Q: What is the target, and where is its site?

A: It is a Luteibacter yeojuensis protein, or one domain of it, annotated as containing an antitoxin Xre/MbcA/ParS-like toxin-binding domain. The site spans helices and loops, mixing hydrophobic and charged residues.

Q: The target sequence is: MDMLAVLDQASRIDPDRGRVYRWYADDPIAGLGDRTAADLVRAGETSRLLALLREIEAAERSARHVRGK

The starting binder, a nanobody, is: EVQLLESGGGLVQAGDSLRLSCAASGRSLENYNMGWFRQAPGKEREFVAAIKPARGTTYYADSVKGRFTISRDNAKNTVYLQMNSLKPEDTAIYYCAARVILRSSGIRDPEYYKYWGQGTQVTVSS

Co-folded model of the target and the binder:
Amino acid sequence: MDMLAVLDQASRIDPDRGRVYRWYADDPIAGLGDRTAADLVRAGETSRLLALLREIEAAERSARHVRGK
Amino acid sequence: EVQLLESGGGLVQAGDSLRLSCAASGRSLENYNMGWFRQAPGKEREFVAAIKPARGTTYYADSVKGRFTISRDNAKNTVYLQMNSLKPEDTAIYYCAARVILRSSGIRDPEYYKYWGQGTQVTVSS
């Protein structure tokens, strides 16, 4: 359940399911103590991770550029 | 909101070294991919180097590989570009840029970066 919630939130940022799964399992998150998403879920810190992902999603939406216009 | 300020540029001779700094305010850089780009007069902005926030994974343009080193100090909220063996072709305005983490694709593309500094001039004379 917690894993699925994290994967769903991350997919809003990167729709490629393979990259999101590899990120979940393999990519340390510097702002959360160099732990992977999987580590954070195992440690019961899913809420902190989801909050970070929501911030990332918001920043990515703001960063979008309209090219050539 | 992230504000970036570059420093350390100047006029140097070919073969010299310079270290550029990019100080950030507003938010911690620990969740940001950071990049350096440069633009010479009359040319398009080009990728120089980038660094991921975790484990220090780095990327370099072929033209600077082996001569330039990007690094970050999260405690000082600062990113550096050490430029060794400078050439006249390195003359440009150098820009620091930031984008939030998740995926590494597009890290070389200036359109993926939201926050930009105002630039610091580097001039390398023969």
């Amino acid at each position: 359940m917690d894993m699925l919630a994290v994967l769903d939130q991350a997919s809003r940022i990167d729709p490629d399911r393979g990259r999101v799964y590899r990120w979940y399992a393999d990519d340390p998150i510097a702002g959360l103590g160099d732990r992977t998403a999987a580590d954070l879920v195992r440690a019961g810190e899913t809420s902190r991770l989801l909050a970070l992902l929501r911030e990332i999603e918001a920043a990515e939406r703001s960063a979008r550029h309209v090219r050539g216009k | 909101e992230v504000q970036l300020l570059e420093s350390g540029g100047g006029l140097v001779q070919a073969g010299d070294s310079l270290r550029l700094s990019c100080a950030a305010s507003g938010r911690s850089l620990e969740n940001y991919n950071m990049g350096w780009f440069r633009q010479a007069p009359g040319k398009e902005r080009e990728f120089v180097a980038a660094i991921k926030p975790a484990r220090g994974t780095t990327y370099y343009a072929d033209s600077v590989k082996g001569r330039f080193t990007i690094s970050r100090d999260n405690a000082k909220n600062t990113v550096y570009l050490q430029m060794n063996s400078l050439k006249p072709e390195d003359t440009a305005i150098y820009y620091c840029a930031a984008r939030v983490i998740l995926r590494s694709s597009g890290i070389r593309d200036p359109e993926y970066y939201k926050y930009w500094g105002q630039g610091t001039q580097v001039t390398v004379s023969s």

How should I read what follows?

A: All structures and effects are model predictions, untested by experiment. Numbering runs sequentially along each chain, not by an antibody scheme. Mutations are always in the binder, and each mutant is built on and compared with the incumbent, the best design so far.

Q: What do N31K in CDR1 and E111Y in CDR3 do?

A: The starting binder has no reliable pose, so neither original residue has known contacts. Predicted affinity falls. The mutant also lacks a reliable pose, leaving the cause unclear.

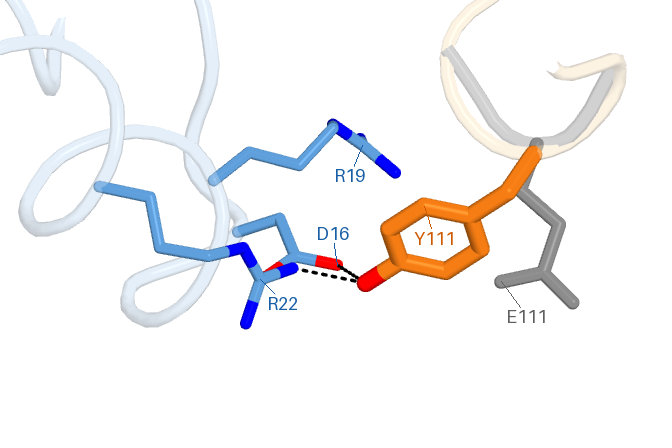
E111Y with target D16, R19 and R22; close-ups show old side chains gray, new ones orange and target residues blue. Here and below, any dashes link polar atoms that lie close in one sampled model; some don't hold up in repeat predictions, and the text doesn't count them.

Q: And E111D with K114L, both in CDR3?

A: Again there are no starting contacts to go on. Computed binding is about level, and the binder's placement stays uncertain.

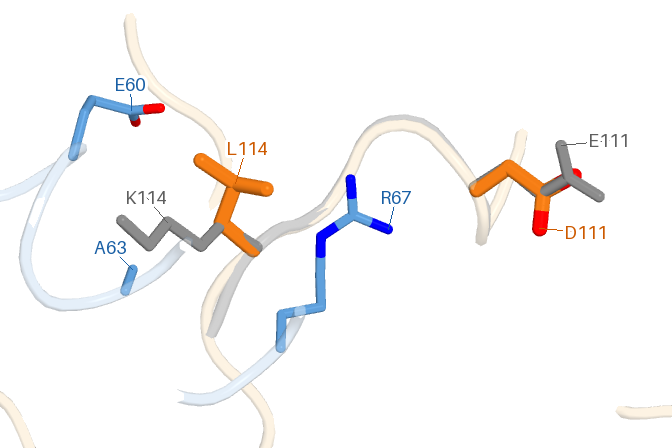
K114L and E111D with target E60, A63 and R67.

Q: What about V100N and G106L, in the same loop?

A: Neither old residue has a defined partner. Predicted binding is stronger, making this the incumbent. A pose emerges: N100 lies against target I56 and hydrogen-bonds to target E60, while L106 rests on target R19. Either could help anchor the loop.

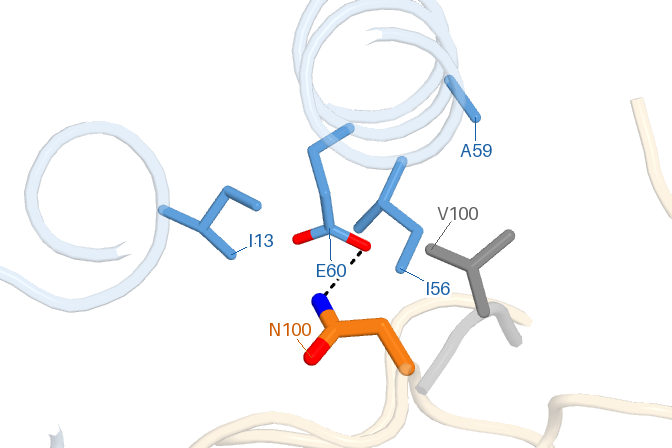
V100N with target I13, I56, A59 and E60.

Q: What happens with A54E and R55Y in CDR2?

A: A54 packs against target P28 and A30; R55 meets that proline and hydrogen-bonds to the target's D34 backbone. Computed binding goes down sharply, and the pose becomes uncertain. Glutamate may be too large or too charged beside this acidic target loop, though tyrosine could contribute.

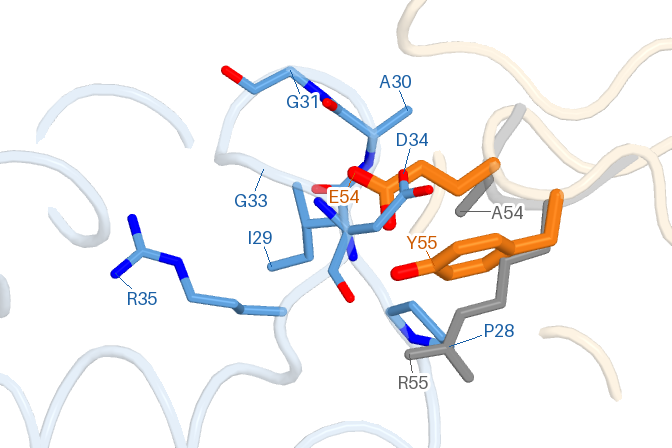
A54E and R55Y with target P28 to G31 and G33 to R35.

Q: How do R99L and K114A fare in CDR3?

A: R99 has no lasting contact, and K114 leans on target E60. Predicted affinity rises greatly, and both join the incumbent. L99 makes no lasting contact either, and A114 only grazes the target. Elsewhere, binder N100, L102 and Y115 gain packing on target E60, A10 and A59, respectively. Binder K52 loses its salt bridge to target D27, and binder R55 and R103 lose hydrogen bonds to the target backbone. Removing two long, charged side chains may let CDR3 settle better.

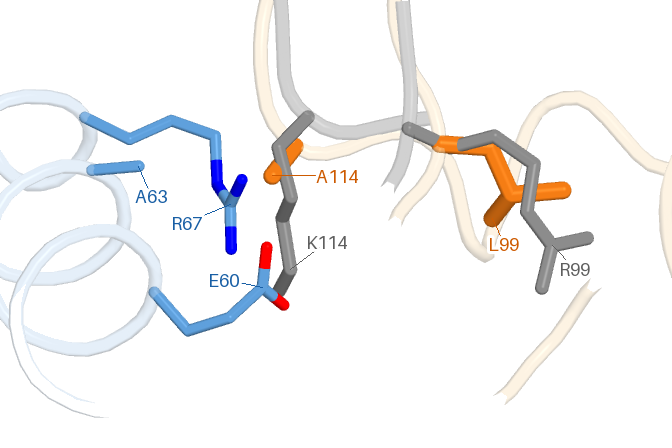
K114A and R99L with target E60, A63 and R67.

Q: What of I101L with L106F?

A: I101 sits against target I29 and I56, and L106 against target R19. The mutant underperforms badly in silico. L101 keeps target I56 but trades I29 for W23, while F106 keeps the same partner. Shape may matter beyond hydrophobicity, at either position.

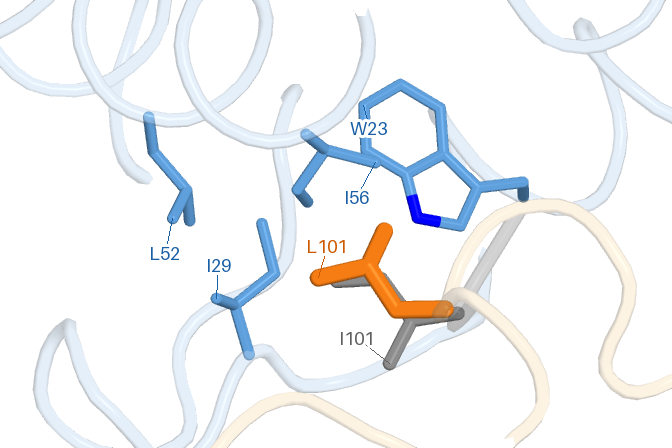
I101L with target W23, I29, L52 and I56.

Q: And the CDR3 pair R103G and S104G?

A: R103 forms a salt bridge with target D14, though near the like-charged target R19; S104 brushes target D27. Predicted binding is much weaker. G103 loses its hold, and G104 still just brushes its neighbor. The missing salt bridge and a floppier loop are both plausible causes.

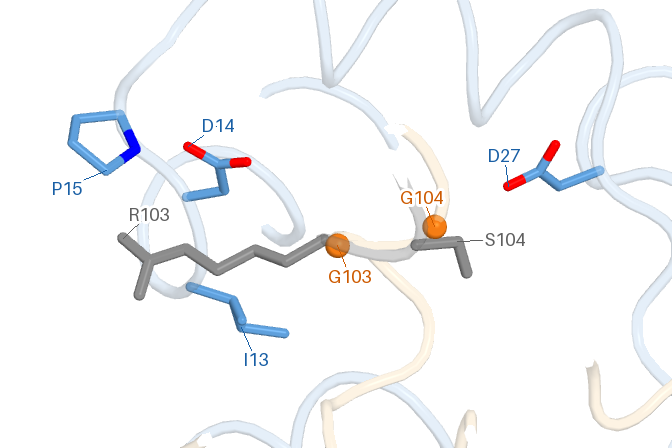
R103G and S104G with target I13, D14, P15 and D27.

Q: What does Y115H do at the end of CDR3?

A: Y115 packs on target A59 and A63 and hydrogen-bonds to the former's backbone. The mutant is expected to be a stronger binder and becomes the incumbent. H115 stays against target A59 and hydrogen-bonds to target E60, so a smaller polar ring seems to suit that carboxylate.

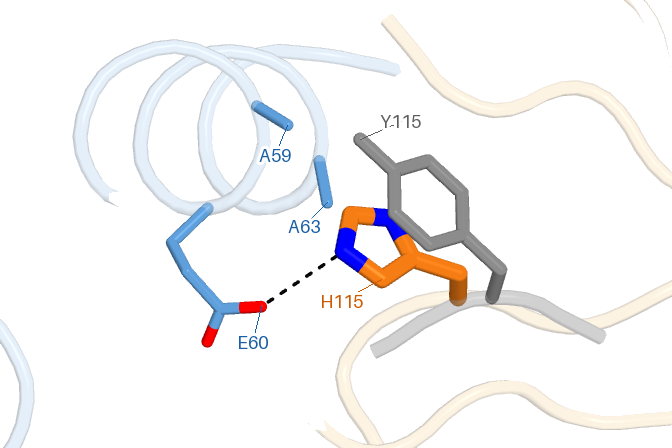
Y115H with target A59, E60 and A63.

Q: How about R27G in CDR1 with S104E?

A: R27 rests on target A59, and S104 skims target D27. Computed binding goes down. G27 loses contact, E104 brings its negative charge near target D27, and packing shifts around binder A54, I101 and L102. Glutamate may fit poorly in both size and charge, but its effect is not isolated.

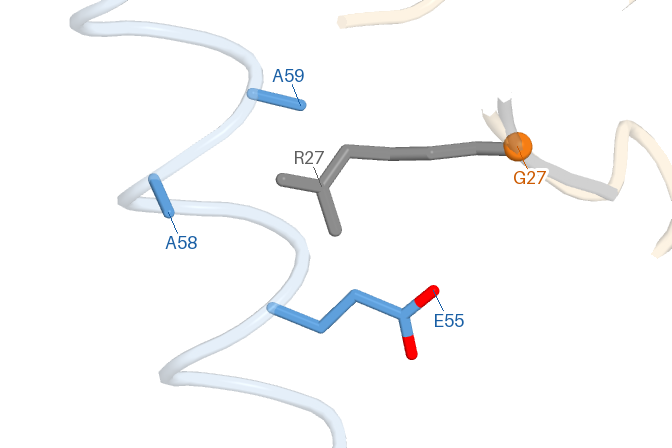
R27G with target E55, A58 and A59.

Q: And Y32R in CDR1 with R55F?

A: Y32 lightly touches target I56 and A59, as R55 does target P28 and D34. Predicted affinity hardly moves. R32 forms a salt bridge with target E55, and F55 packs more fully on its two partners. The cost of shedding water may offset these contacts.

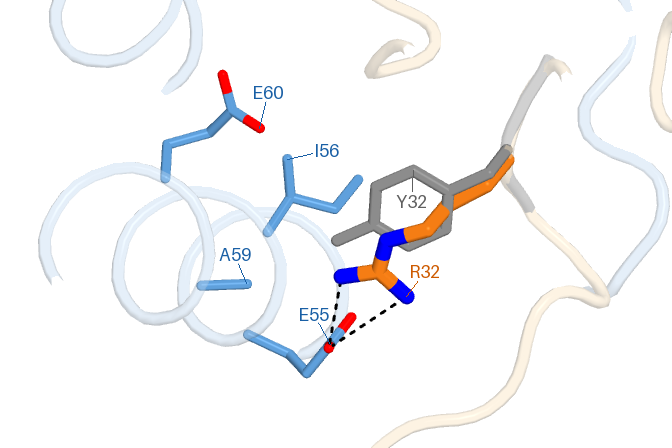
Y32R with target E55, I56, A59 and E60.

Q: What comes of R27P with R55K?

A: R27 lies on target A59, while R55 only grazes the target's P28 and D34. The mutant performs about equally in silico. Neither replacement keeps a steady contact, suggesting that both arginines contribute little.

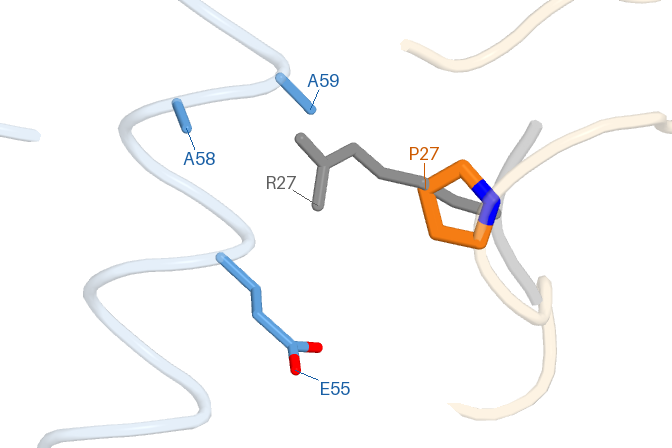
R27P with target E55, A58 and A59.

Q: What about I101T alone?

A: I101 packs against target I29 and I56. Predicted binding is weaker. T101 merely brushes target W23, D27 and I56, although binder L102 gains target L53. A smaller, polar side chain probably fills this hydrophobic patch less well.

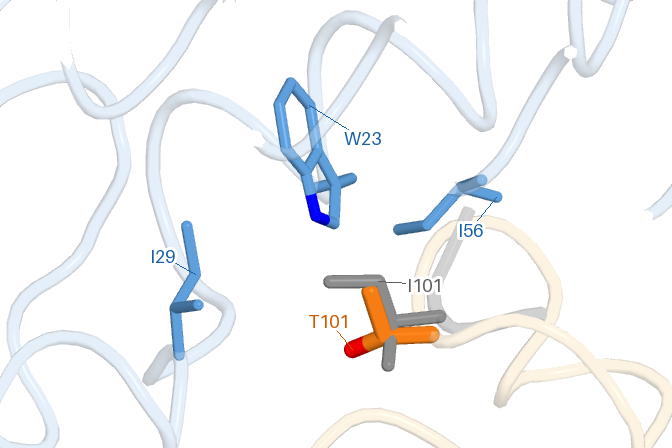
I101T with target W23, I29 and I56.

Q: And L102F with S105E in CDR3?

A: L102 nestles among target A10, I13 and W23; S105 skims target R19. Predicted affinity falls steeply. F102 additionally reaches target L53 and I56, and E105 packs on target R19 and R22, forming a salt bridge with the latter. Binder I101 gains target W23, but binder N100 loses target I56, so the ring may be displacing the loop.

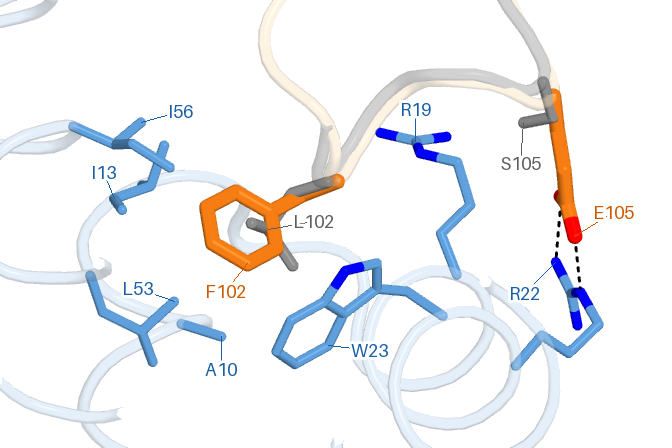
L102F and S105E with target A10, I13, R19, R22, W23, L53 and I56.

Q: How does L102M compare?

A: It replaces that same leucine among target A10, I13 and W23, and the mutant is expected to be a weaker binder. M102 keeps those partners and adds target D14, while binder I101 again gains target W23. Leucine's compact, branched shape may fit better than a longer side chain.

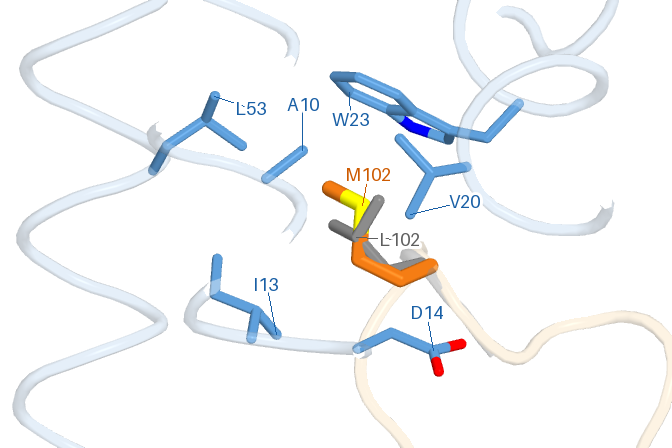
L102M with target A10, I13, D14, V20, W23 and L53.

Q: What do Y32F and N100R do?

A: Y32 grazes target I56 and A59. N100 packs against target I13, I56 and E60, hydrogen-bonding to the last. Computed binding goes down heavily, and no reliable pose remains. Arginine may be too long for this enclosed spot, though the loss of tyrosine's hydroxyl could also matter.

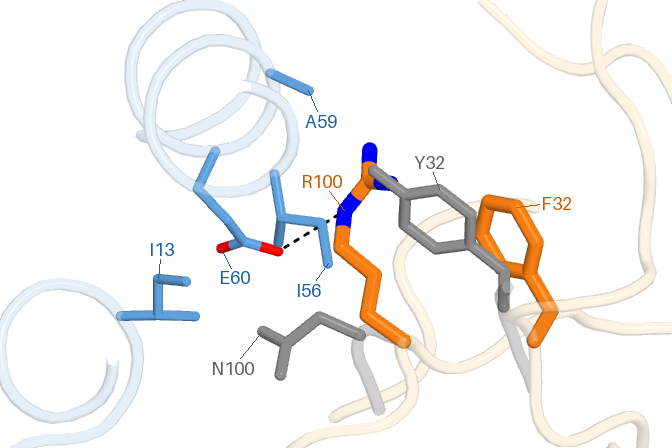
N100R and Y32F with target I13, I56, A59 and E60.

Q: And S105E by itself?

A: S105 has only light contact with target R19. Predicted binding is essentially unchanged, although E105 packs there and forms a salt bridge with target R22. This points to L102F as the main liability in the earlier pair.

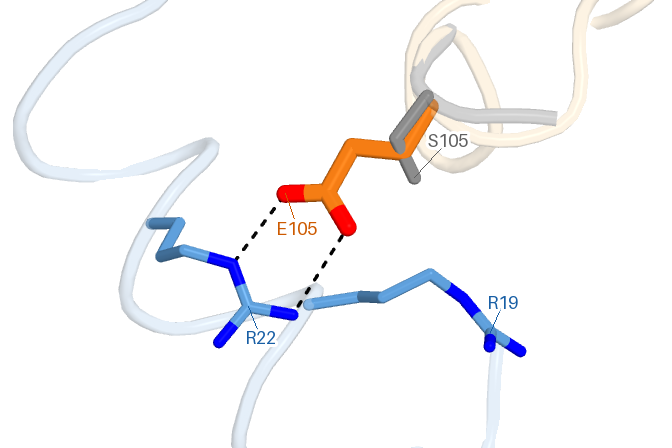
S105E with target R19 and R22.

Q: What about S104F?

A: S104 just reaches target D27. The mutant underperforms in silico. F104 finds no steady partner, so contacts explain little; the loop may prefer a small residue here.

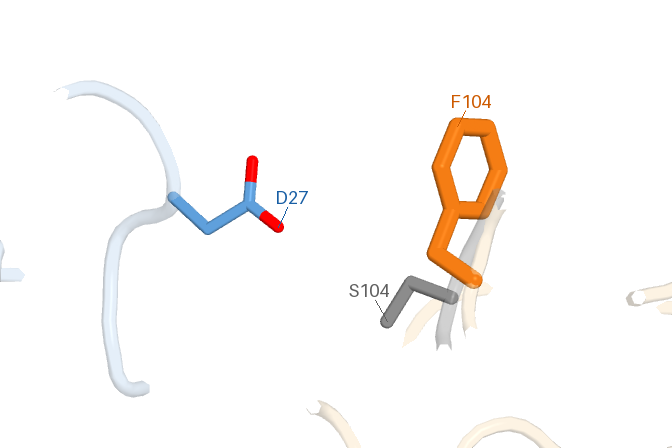
S104F with target D27.

Q: How do R103Y and L106A fare?

A: R103 has its salt bridge to target D14, and L106 covers target R19. Predicted affinity falls. Y103 packs on both and hydrogen-bonds to the target's I13 backbone, while A106 loses contact. The new contacts apparently cannot replace the charge pair, the leucine's packing, or both.

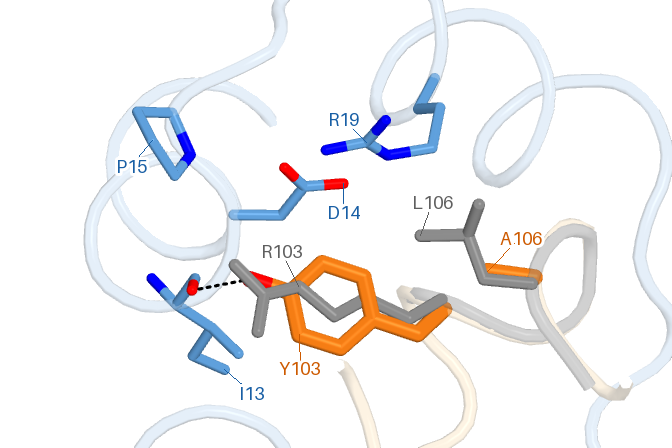
R103Y and L106A with target I13, D14, P15 and R19.

Q: And N100K with L106F?

A: N100 sits among target I13, I56 and E60, and L106 on target R19. The mutant is expected to be a far weaker binder, and its pose is uncertain. Lysine, like arginine, may be too long, but L106F also appears in an earlier steep decline, so the cause is unresolved.

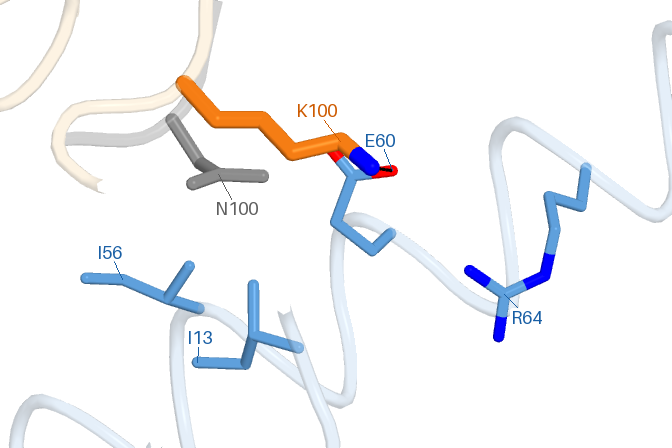
N100K with target I13, I56, E60 and R64.

Q: Which design is best overall?

A: The incumbent, carrying R99L, V100N, G106L, K114A and Y115H. Its predicted binding is far stronger than the starting design's, and its modelled interface is confident.

Its sequence is: EVQLLESGGGLVQAGDSLRLSCAASGRSLENYNMGWFRQAPGKEREFVAAIKPARGTTYYADSVKGRFTISRDNAKNTVYLQMNSLKPEDTAIYYCAALNILRSSLIRDPEYYAHWGQGTQVTVSS

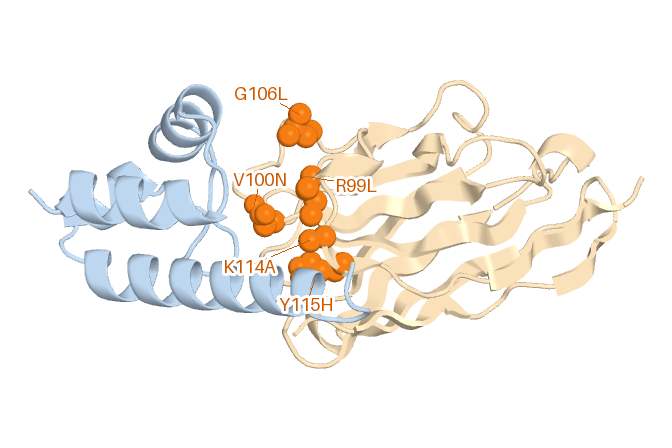
The final complex, with the target pale blue, the binder pale orange and side chains that differ from the start as orange spheres.

Q: What does this target want from a binder?

A: The predictions favor an interface carried by CDR3. Binder I101 and L102 supply branched hydrophobic side chains for the patch formed by target A10, I13, W23, I29 and I56. Compact polar residues, binder N100 and H115, hydrogen-bond to target E60. Binder R103 pairs with target D14, and binder L106 covers target R19. At the edges, binder E30 and N31 meet target G31, and binder A54 meets target P28.

The predictions disfavor threonine at binder position 101, methionine or phenylalanine at 102, and bulk at 104. On evidence from paired mutations only, they also disfavor long basic residues at 99, 100 and 114, leucine at 101, phenylalanine at 106, glutamate at 54 and removing arginine from 103. Extra salt bridges to target E55 or R22 bring no evident computed gain.